Side-chain swaps in a minibinder against a Sporosarcina protein

The target is the DnaJ homologue subfamily C member 28 conserved domain-containing protein from Sporosarcina.

Target sequence, possibly one domain of the protein: MENLKGFGKPLPKEYFSGDTFQHFQRIAKDAGYKPHWLKLQHEIFALVQKIDEDSLNEERAELEKRVETVNEKIAEHNKHCPPPMLKGRISLETLDRAKEIWK

Starting binder sequence: HSDDEFIERLLAGLPEPYRRGVSKILKKEMRKFKRMLRRKGYSPEEVERKAREYVVSLFMMFMKILARMN

Structure prediction before any mutation:
């Protein structure tokens, strides 16, 4: 019965102690580089955009080969990224969603 | 402890310069947040669950900061 009062209480919506955001900004700035898996994210995004851009002017078979190459890079990204950053494979049918996911 | 292990697993994909600083902040914030939850009367099980969710949210904030760097 003693814990009943705490049951179901809402978590404070934006509870952050002090200047946590600013401390994180300083850590990122002081390190001065991006991890390899984050560079892979940028590369994957650029390739998805290029496939989408080329999709009206290339045969599907060639586009599918390019998609498979991107999916190989996605597998490499997922091998090294922190678990919350895991992202799914792409397909020609989902390019618009892929552009948003990998942005 | 168990909290330290959780944070170490969460940070496994980060290079050492980030890992050390972020780890220190996450550990401090997790302790403070748990203390606040206990004060509000949450059960031990809810304290653990909510504190881990909070720490993941802080980690995701750091990831967004990294992603916006040039």
């Amino acid at each position: 019965m003693e814990n009943l009062k705490g049951f179901g209480k809402p978590l404070p919506k934006e509870y952050f102690s002090g200047d946590t955001f600013q401390h994180f900004q300083r850590i990122a700035k002081d390190a001065g580089y991006k991890p390899h898996w984050l560079k892979l994210q940028h590369e994957i995004f650029a390739l998805v955009q290029k496939i989408d851009e080329d999709s009206l002017n290339e045969e599907r078979a060639e586009l599918e080969k390019r998609v498979e190459t991107v999916n190989e890079k996605i597998a490499e990204h997922n091998k090294h990224c922190p678990p919350p950053m895991l992202k799914g494979r792409i397909s020609l049918e989902t390019l618009d969603r892929a552009k948003e996911i990998w942005k | 402890h168990s909290d330290d292990e959780f944070i170490e697993r969460l940070l496994a994909g980060l290079p050492e310069p980030y890992r050390r600083g972020v780890s220190k902040i996450l550990k401090k914030e997790m302790r403070k947040f748990k203390r606040m939850l206990r004060r509000k009367g949450y059960s031990p099980e809810e304290v653990e669950r909510k504190a881990r969710e909070y720490v993941v949210s802080l980690f995701m904030m750091f990831m967004k900061i990294l992603a916006r760097m040039n």

Nothing here rests on measurement, and every structure and effect on binding is a prediction.

Problem: After Phe33Tyr, Tyr54Leu, Lys64Glu and Ala67Asn, how well is the binder predicted to bind?

Solution: Probably better than before, and this mutant becomes the baseline. Ala67 only grazes the target, whereas Asn67 hydrogen-bonds to target His42, rests against Leu38 and bonds through its backbone to Lys34. Binder Tyr33 gives up target Leu11 but adds Pro12 and a hydrogen bond to Glu14. Leu54 trades target Phe16 for Pro12, and Glu64 reaches target Phe7, where the lysine has no lasting partner. The added hydrogen bonds may help, but no single swap can take the credit.

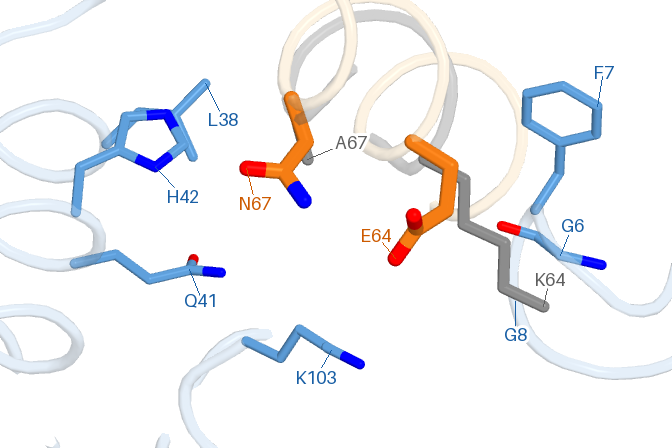
Ala67Asn and Lys64Glu near target Phe7, Leu38 and His42, with old side chains gray, new ones orange and target residues blue. Only one of the repeated predictions is pictured each time, with dashes for its possible hydrogen bonds; the text counts only contacts that most of the models share.

Problem: Is Gly21Tyr bad news for predicted binding?

Solution: No, it is neither good nor bad, and the baseline stays. Tyr21 lies against target Ile27, which the glycine hardly reaches, and binder Tyr18 also picks up that residue. Covering more of this hydrophobic side chain apparently adds little.

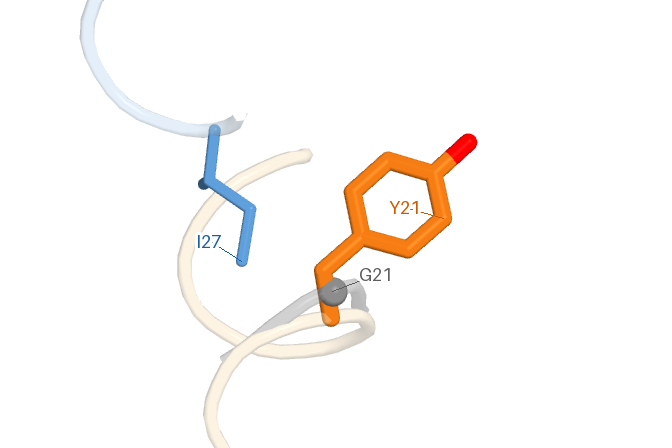
Gly21Tyr beside target Ile27.

Problem: Is modelled binding to the target diminished in the Gly13Phe mutant?

Solution: No, it is about the same, and the swap is not kept. This loop position retains its backbone hydrogen bond to target Trp37, and the new ring meets target His80, Cys81, Pro82 and Pro83. Meanwhile binder Leu10 and Phe59 lose target Pro84, and binder Met63 loses target Met85, so gains and losses may cancel.

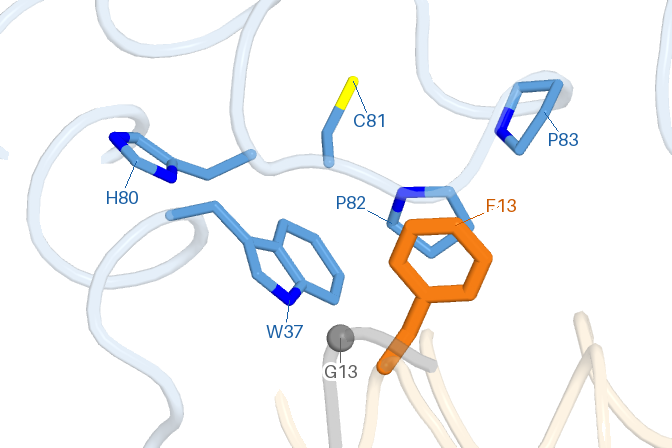
Gly13Phe with target Trp37 and His80 through Pro83.

Problem: Which label fits the predicted effect of Pro15Leu, Gly21Tyr, Glu29Ile and Ser57Glu together: beneficial, detrimental or neutral?

Solution: Strongly detrimental, so the baseline stands. The mutant cannot be placed reliably on the target, leaving only the old contacts as clues. Binder Pro15 sits against target Tyr33 and Pro35, Glu29 hydrogen-bonds to target Tyr15, and Ser57 skims the target loop from Lys9 to Leu11. Losing a rigid proline, removing a hydrogen bond or crowding that loop could each hurt. Gly21Tyr, harmless alone, is the least likely cause.

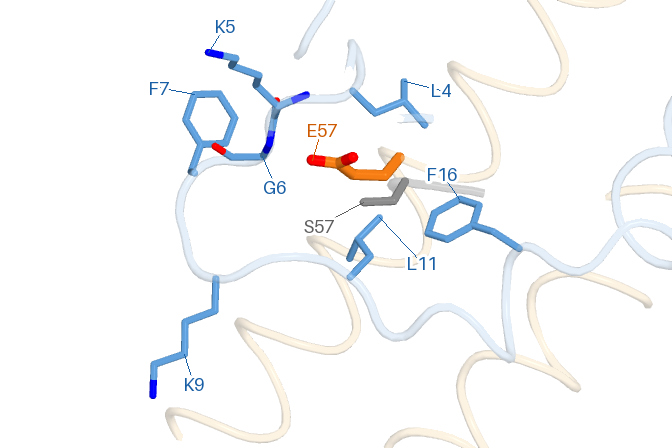
Ser57Glu with target residues including Gly6, Lys9 and Leu11.

Problem: The budget covers only mutants expected to improve binding. Does Leu66Met qualify?

Solution: It doesn't; predicted binding is flat, and Leu66 stays. In the binder's third helix, leucine touches target Ala28 and Pro35, while methionine touches Pro35 and Leu38. This looks like an even exchange of hydrophobic contacts.

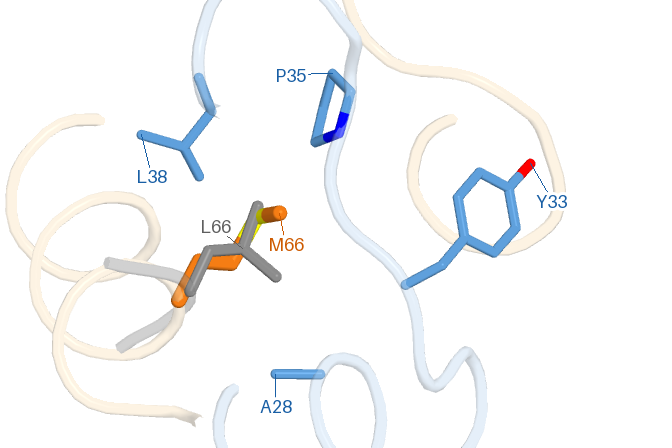
Leu66Met among target Ala28, Tyr33, Pro35 and Leu38.

Problem: Does Asn67Ser reduce the binder's computed affinity for the target?

Solution: No, it leaves it about as is, and the baseline keeps Asn67. The shorter serine loses target Leu38 but hydrogen-bonds through its backbone to target Lys34 and His42. Holding on to these polar partners may be why the asparagine side chain is dispensable.

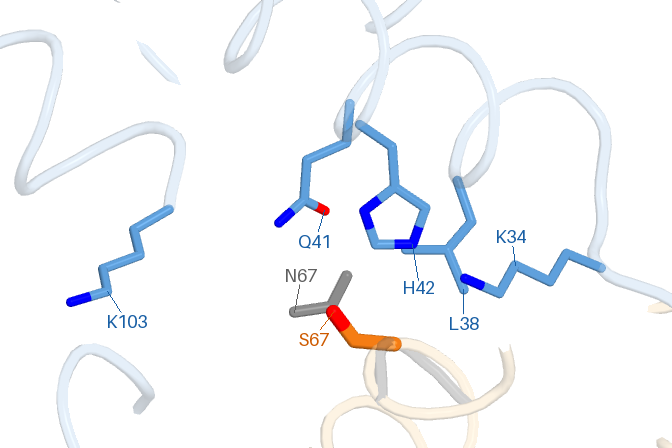
Asn67Ser near target Lys34, Leu38 and His42.

Problem: After Phe59Asn, how well is the binder expected to bind?

Solution: Probably about as well as before, so the baseline is unchanged. Phe59, in the third helix, lies on target Pro82 and Pro84, while asparagine finds no lasting partner. Aromatic rings often stack well on prolines, yet losing this one has little effect. Binder Met63 gains contact with target Pro82 and may compensate.

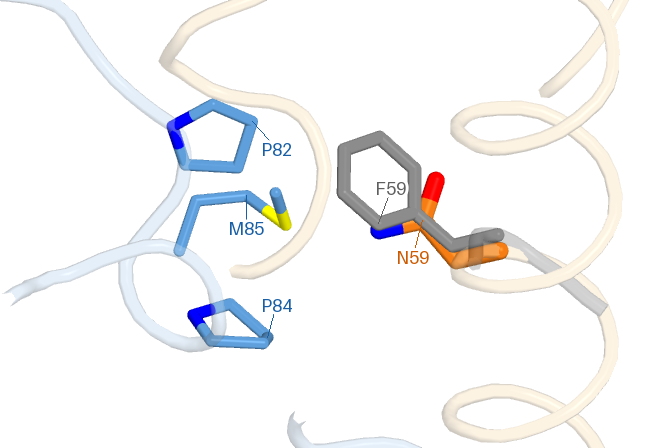
Phe59Asn with target Pro82, Pro84 and Met85.

Problem: Is Leu10Ile bad news for the binder's modelled binding?

Solution: No, it is good news, and this mutant becomes the baseline. Both side chains reach from the first helix to target Pro84, and binder Phe59 now also meets target Met85. Isoleucine branches closer to the backbone and may fit this nonpolar patch more snugly, although such similar contacts do not fully explain the gain.

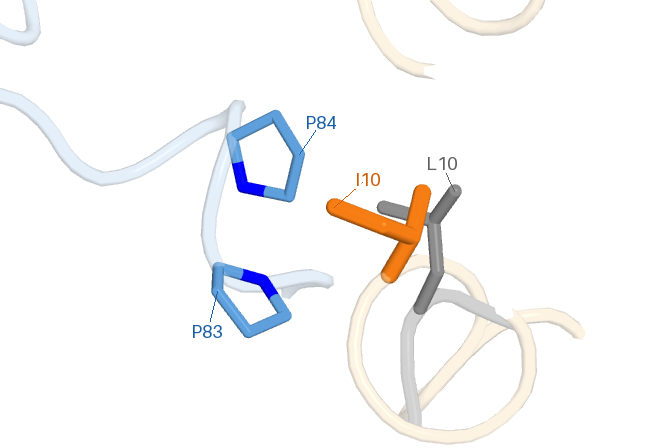
Leu10Ile beside target Pro83 and Pro84.

Problem: Is predicted binding diminished in the mutant carrying Ile10Phe, Tyr18Leu, Tyr42Phe and Val56Glu?

Solution: Yes, greatly diminished, and none of the swaps is kept. Tyr18, in the second helix, nestles among target Ile27, Ala28, Ala31, Tyr33 and Pro35 and hydrogen-bonds to the backbone of target Tyr33. Leucine, lacking both ring and hydroxyl, keeps only Ile27 and Ala31. Phe10 still meets target Pro84, while binder positions 42 and 56 have little contact before or after. Tyr18Leu is therefore the leading suspect, though it is not tested alone.

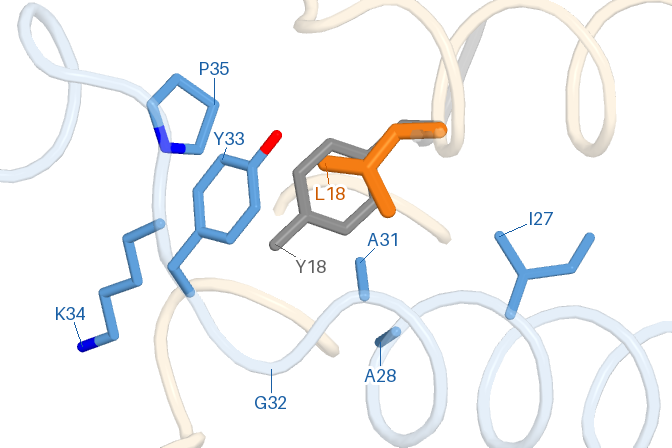
Tyr18Leu among target Ile27, Ala28, Ala31, Tyr33 and Pro35.

Problem: Is the combination of Ile10Leu, Tyr33Phe, Leu54Tyr and Ser57Glu predicted to be beneficial, detrimental or neutral?

Solution: Detrimental, and the baseline holds. In the current baseline, Ser57 hydrogen-bonds to the backbone of target Lys9; glutamate loses that bond and leans on target Leu11. Binder Phe33 keeps target Tyr15 but loses Pro12 and Glu14, while Tyr54 trades target Pro12 for Phe16 and a bond to the Tyr15 backbone. Undoing the favorable Leu10Ile probably contributes, and the lost serine bond may too.

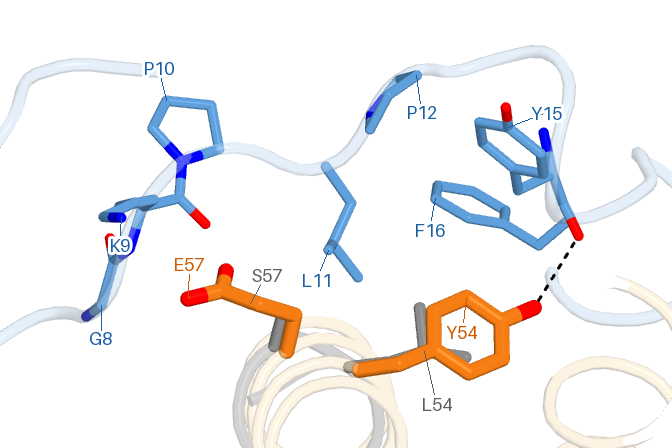
Leu54Tyr and Ser57Glu near target Lys9, Leu11, Pro12, Tyr15 and Phe16.

Problem: If only mutants with better predicted binding are worth making, does Leu54Glu qualify?

Solution: It doesn't; modelled binding is level, and Leu54 remains. Glutamate leaves target Pro12 and Tyr15 for Phe16, and binder Glu29 shifts its hydrogen bond from target Tyr15 to Thr20. This part of the interface seems able to rearrange around a new charge.

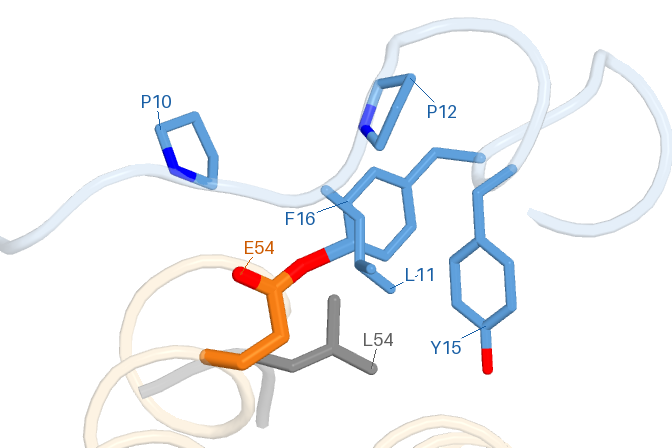
Leu54Glu with target Pro12, Tyr15 and Phe16.

Problem: Do Glu29Val, Glu53Gln, Ser57Asp and Met61Phe together reduce the binder's predicted affinity?

Solution: Yes, they reduce it, and all are dropped. Val29 cannot make the glutamate's hydrogen bond to target Tyr15, and Asp57 touches target Leu11 instead of bonding to the Lys9 backbone. Binder position 53 has little contact to lose, and Phe61 adds target Phe16 to Phe21 and Phe24. The missing hydrogen bonds are a plausible cause, but the swaps' effects cannot be separated.

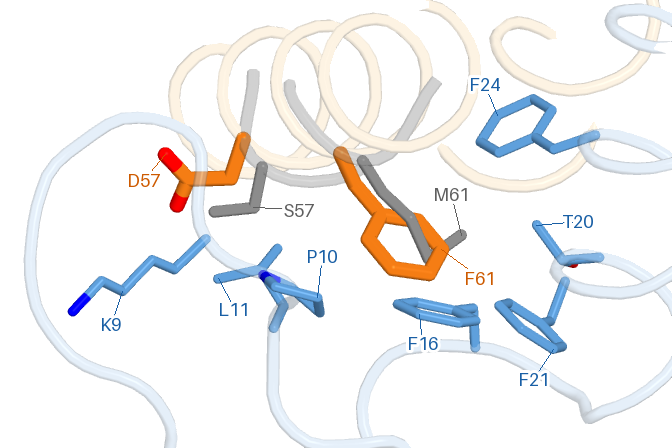
Met61Phe and Ser57Asp near target Lys9, Leu11, Phe16, Phe21 and Phe24.

Problem: After Met61Leu, how well is this binder predicted to bind?

Solution: Probably about as well as before, so Met61 stays. Leucine preserves the contacts with target Phe21 and Phe24 and adds Leu4. These aromatic rings appear to accept either nonpolar side chain from this position in the third helix.

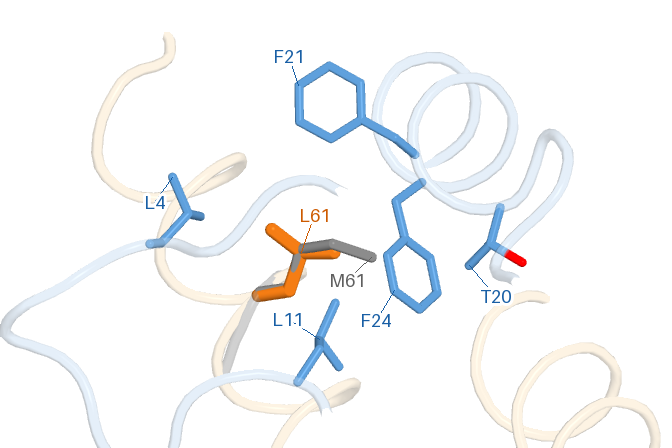
Met61Leu with target Leu4, Phe21 and Phe24.

Problem: Would Gly13Glu be bad news for computed binding?

Solution: Yes, it is bad news, and the baseline keeps glycine. Glu13 reaches target His80, Cys81 and Pro82, but its backbone no longer hydrogen-bonds to target Trp37. Since the bulkier phenylalanine keeps that bond and is tolerated, size alone is an unlikely explanation. The lost bond, or a charge against a largely nonpolar patch, fits better.

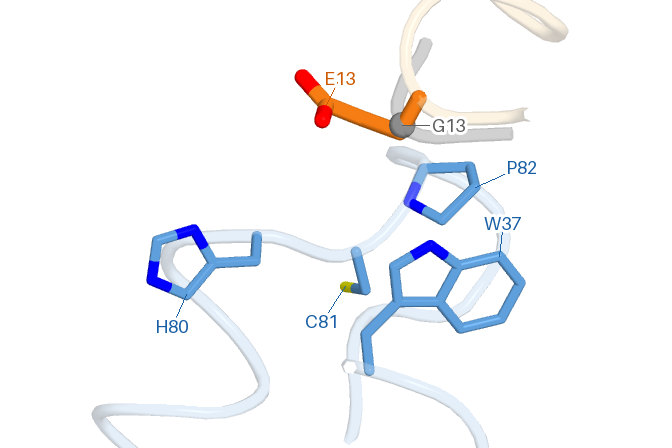
Gly13Glu near target Trp37, His80, Cys81 and Pro82.

Problem: Is expected binding diminished in the mutant with Leu54Tyr alone?

Solution: No, it is essentially unchanged, and so is the baseline. Tyrosine keeps target Tyr15 and exchanges Pro12 for Leu11. Leucine, glutamate and tyrosine thus fare alike at binder position 54, which suggests that other swaps drive the earlier combined mutants involving this site.

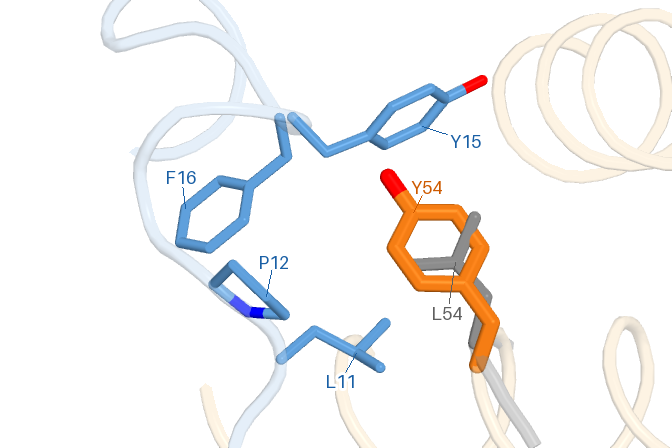
Leu54Tyr among target Leu11, Pro12, Tyr15 and Phe16.

Problem: Which label suits the modelled effect of Tyr33Ile in the binder: beneficial, detrimental or neutral?

Solution: Neutral, and the swap is not adopted. Binder Tyr33 reaches from the second helix to target Pro12, Glu14 and Tyr15, whereas isoleucine holds on to none of them. Either these contacts are worth little, or the new one between binder Met61 and target Phe16 makes up for them.

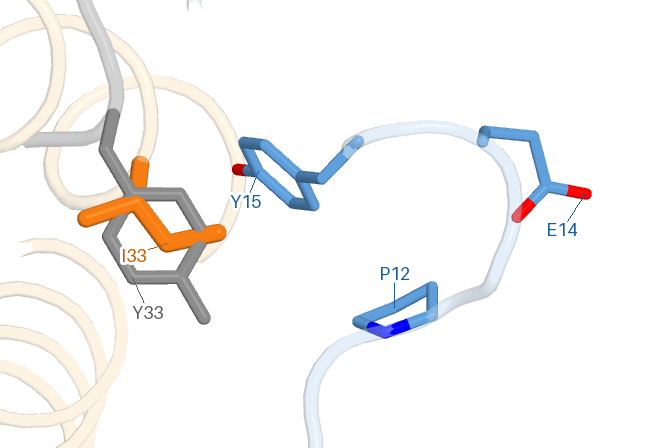
Binder Tyr33Ile with target Pro12, Glu14 and Tyr15.

Problem: With funds only for mutants that raise predicted binding, does Ile10Asp qualify?

Solution: It doesn't; predicted binding goes down, and Ile10 stays. Aspartate still touches target Pro84, so the partner alone does not explain the drop. A likely reason is that the carboxylate sheds water to lie against a proline ring that offers no hydrogen bond in return.

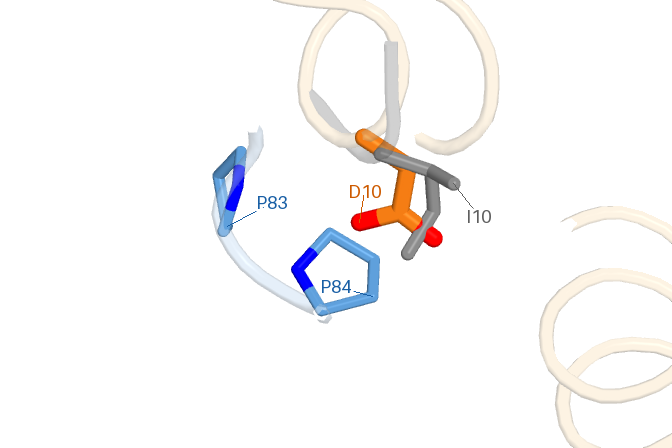
Ile10Asp beside target Pro83 and Pro84.

Problem: Do Ala12Val, Glu29Gln, Glu53Leu and Phe62Tyr reduce the binder's modelled affinity?

Solution: Yes, they reduce it sharply, and the baseline is retained. No trustworthy bound structure emerges, so the new contacts are unknown. In the baseline, Ala12 and Glu53 only brush the target, Glu29 bonds to target Tyr15, and Phe62 presses on target Phe24, Ile27 and Ala28. Forcing a hydroxyl into that hydrophobic spot could be costly, but the other swaps may share the blame.

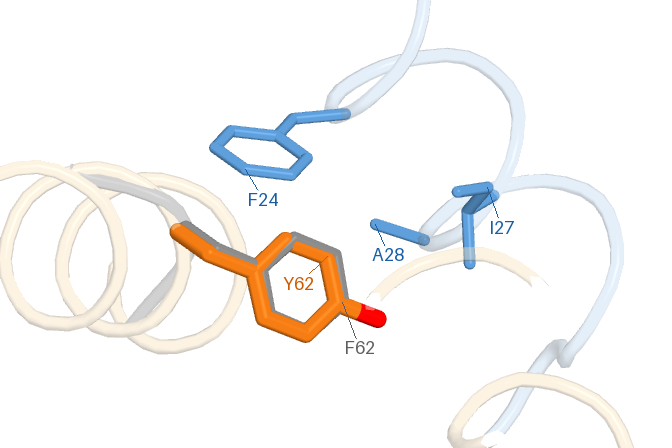
Phe62Tyr with target Phe24, Ile27 and Ala28.

Problem: After Phe62Met, how well is the binder expected to bind?

Solution: Probably far better than before, and this mutant becomes the baseline. Met62 keeps target Phe24 and exchanges Ile27 and Ala28 for Phe21. Binder Tyr18 gains target Phe24, Leu58 gains target Phe21, and the backbone of Glu16 bonds to target Tyr33, although some contacts, such as binder Ile25 with target Phe24, disappear. A slim, flexible side chain in place of a rigid ring may let the second and third helices settle better around the target's phenylalanines.

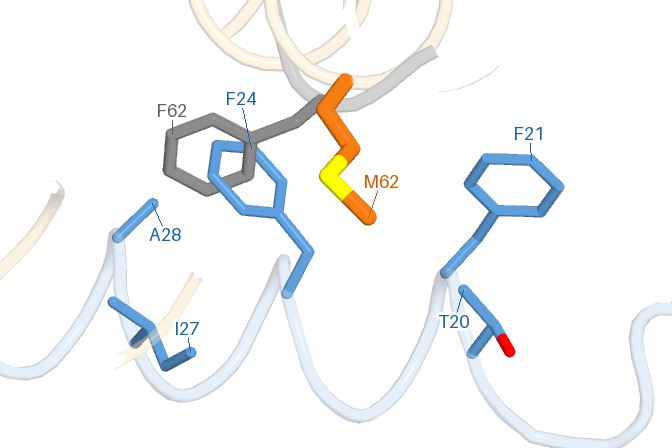
Phe62Met among target Phe21, Phe24, Ile27 and Ala28.

This mutant is the best design overall. It carries Leu10Ile, Phe33Tyr, Tyr54Leu, Phe62Met, Lys64Glu and Ala67Asn, is predicted to bind far better than the start, and has a confidently modelled interface.

Final binder sequence: HSDDEFIERILAGLPEPYRRGVSKILKKEMRKYKRMLRRKGYSPEEVERKARELVVSLFMMMMEILNRMN

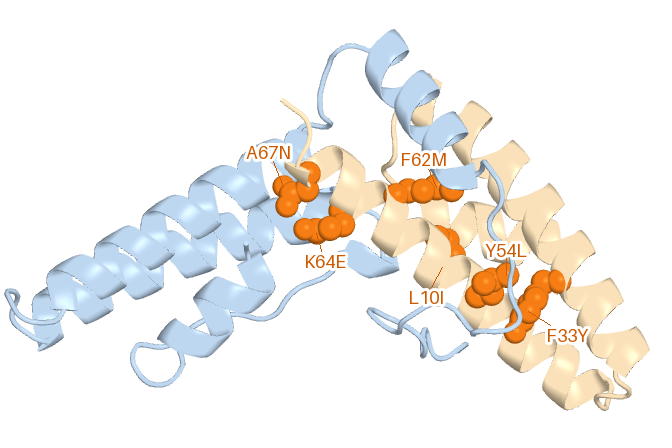
The whole final complex, with the target pale blue, the binder pale orange and side chains that differ from the start as orange spheres.

The predictions favor a binder that surrounds target Phe21 and Phe24 with aliphatic side chains from its third helix, at positions 58, 61, 62, 65 and 66. Methionine in place of phenylalanine at 62 gives the largest gain from a single swap, while leucine and methionine serve equally at 61 and 66. Against target Pro84, binder position 10 does better with isoleucine than with leucine or aspartate.

Around this core, the favored designs keep hydrogen bonds from binder Tyr18 to the backbone of target Tyr33, from the Gly13 backbone to target Trp37, and from asparagine or serine at 67 to target Lys34 and His42. They also keep binder Glu29 near target Tyr15 or Thr20, and a small Ser57 beside target Lys9. The case for positions 18, 29 and 57 rests on combined swaps and is less certain. Binder positions 21, 33, 54 and 59 tolerate the single swaps tried.

The predictions argue against acidic residues at binder positions 10 and 13 and, more tentatively, against an acid at 57, tyrosine at 62 or the loss of Tyr18. Extra contact from a bulky ring at 13 or 21 brings no predicted benefit.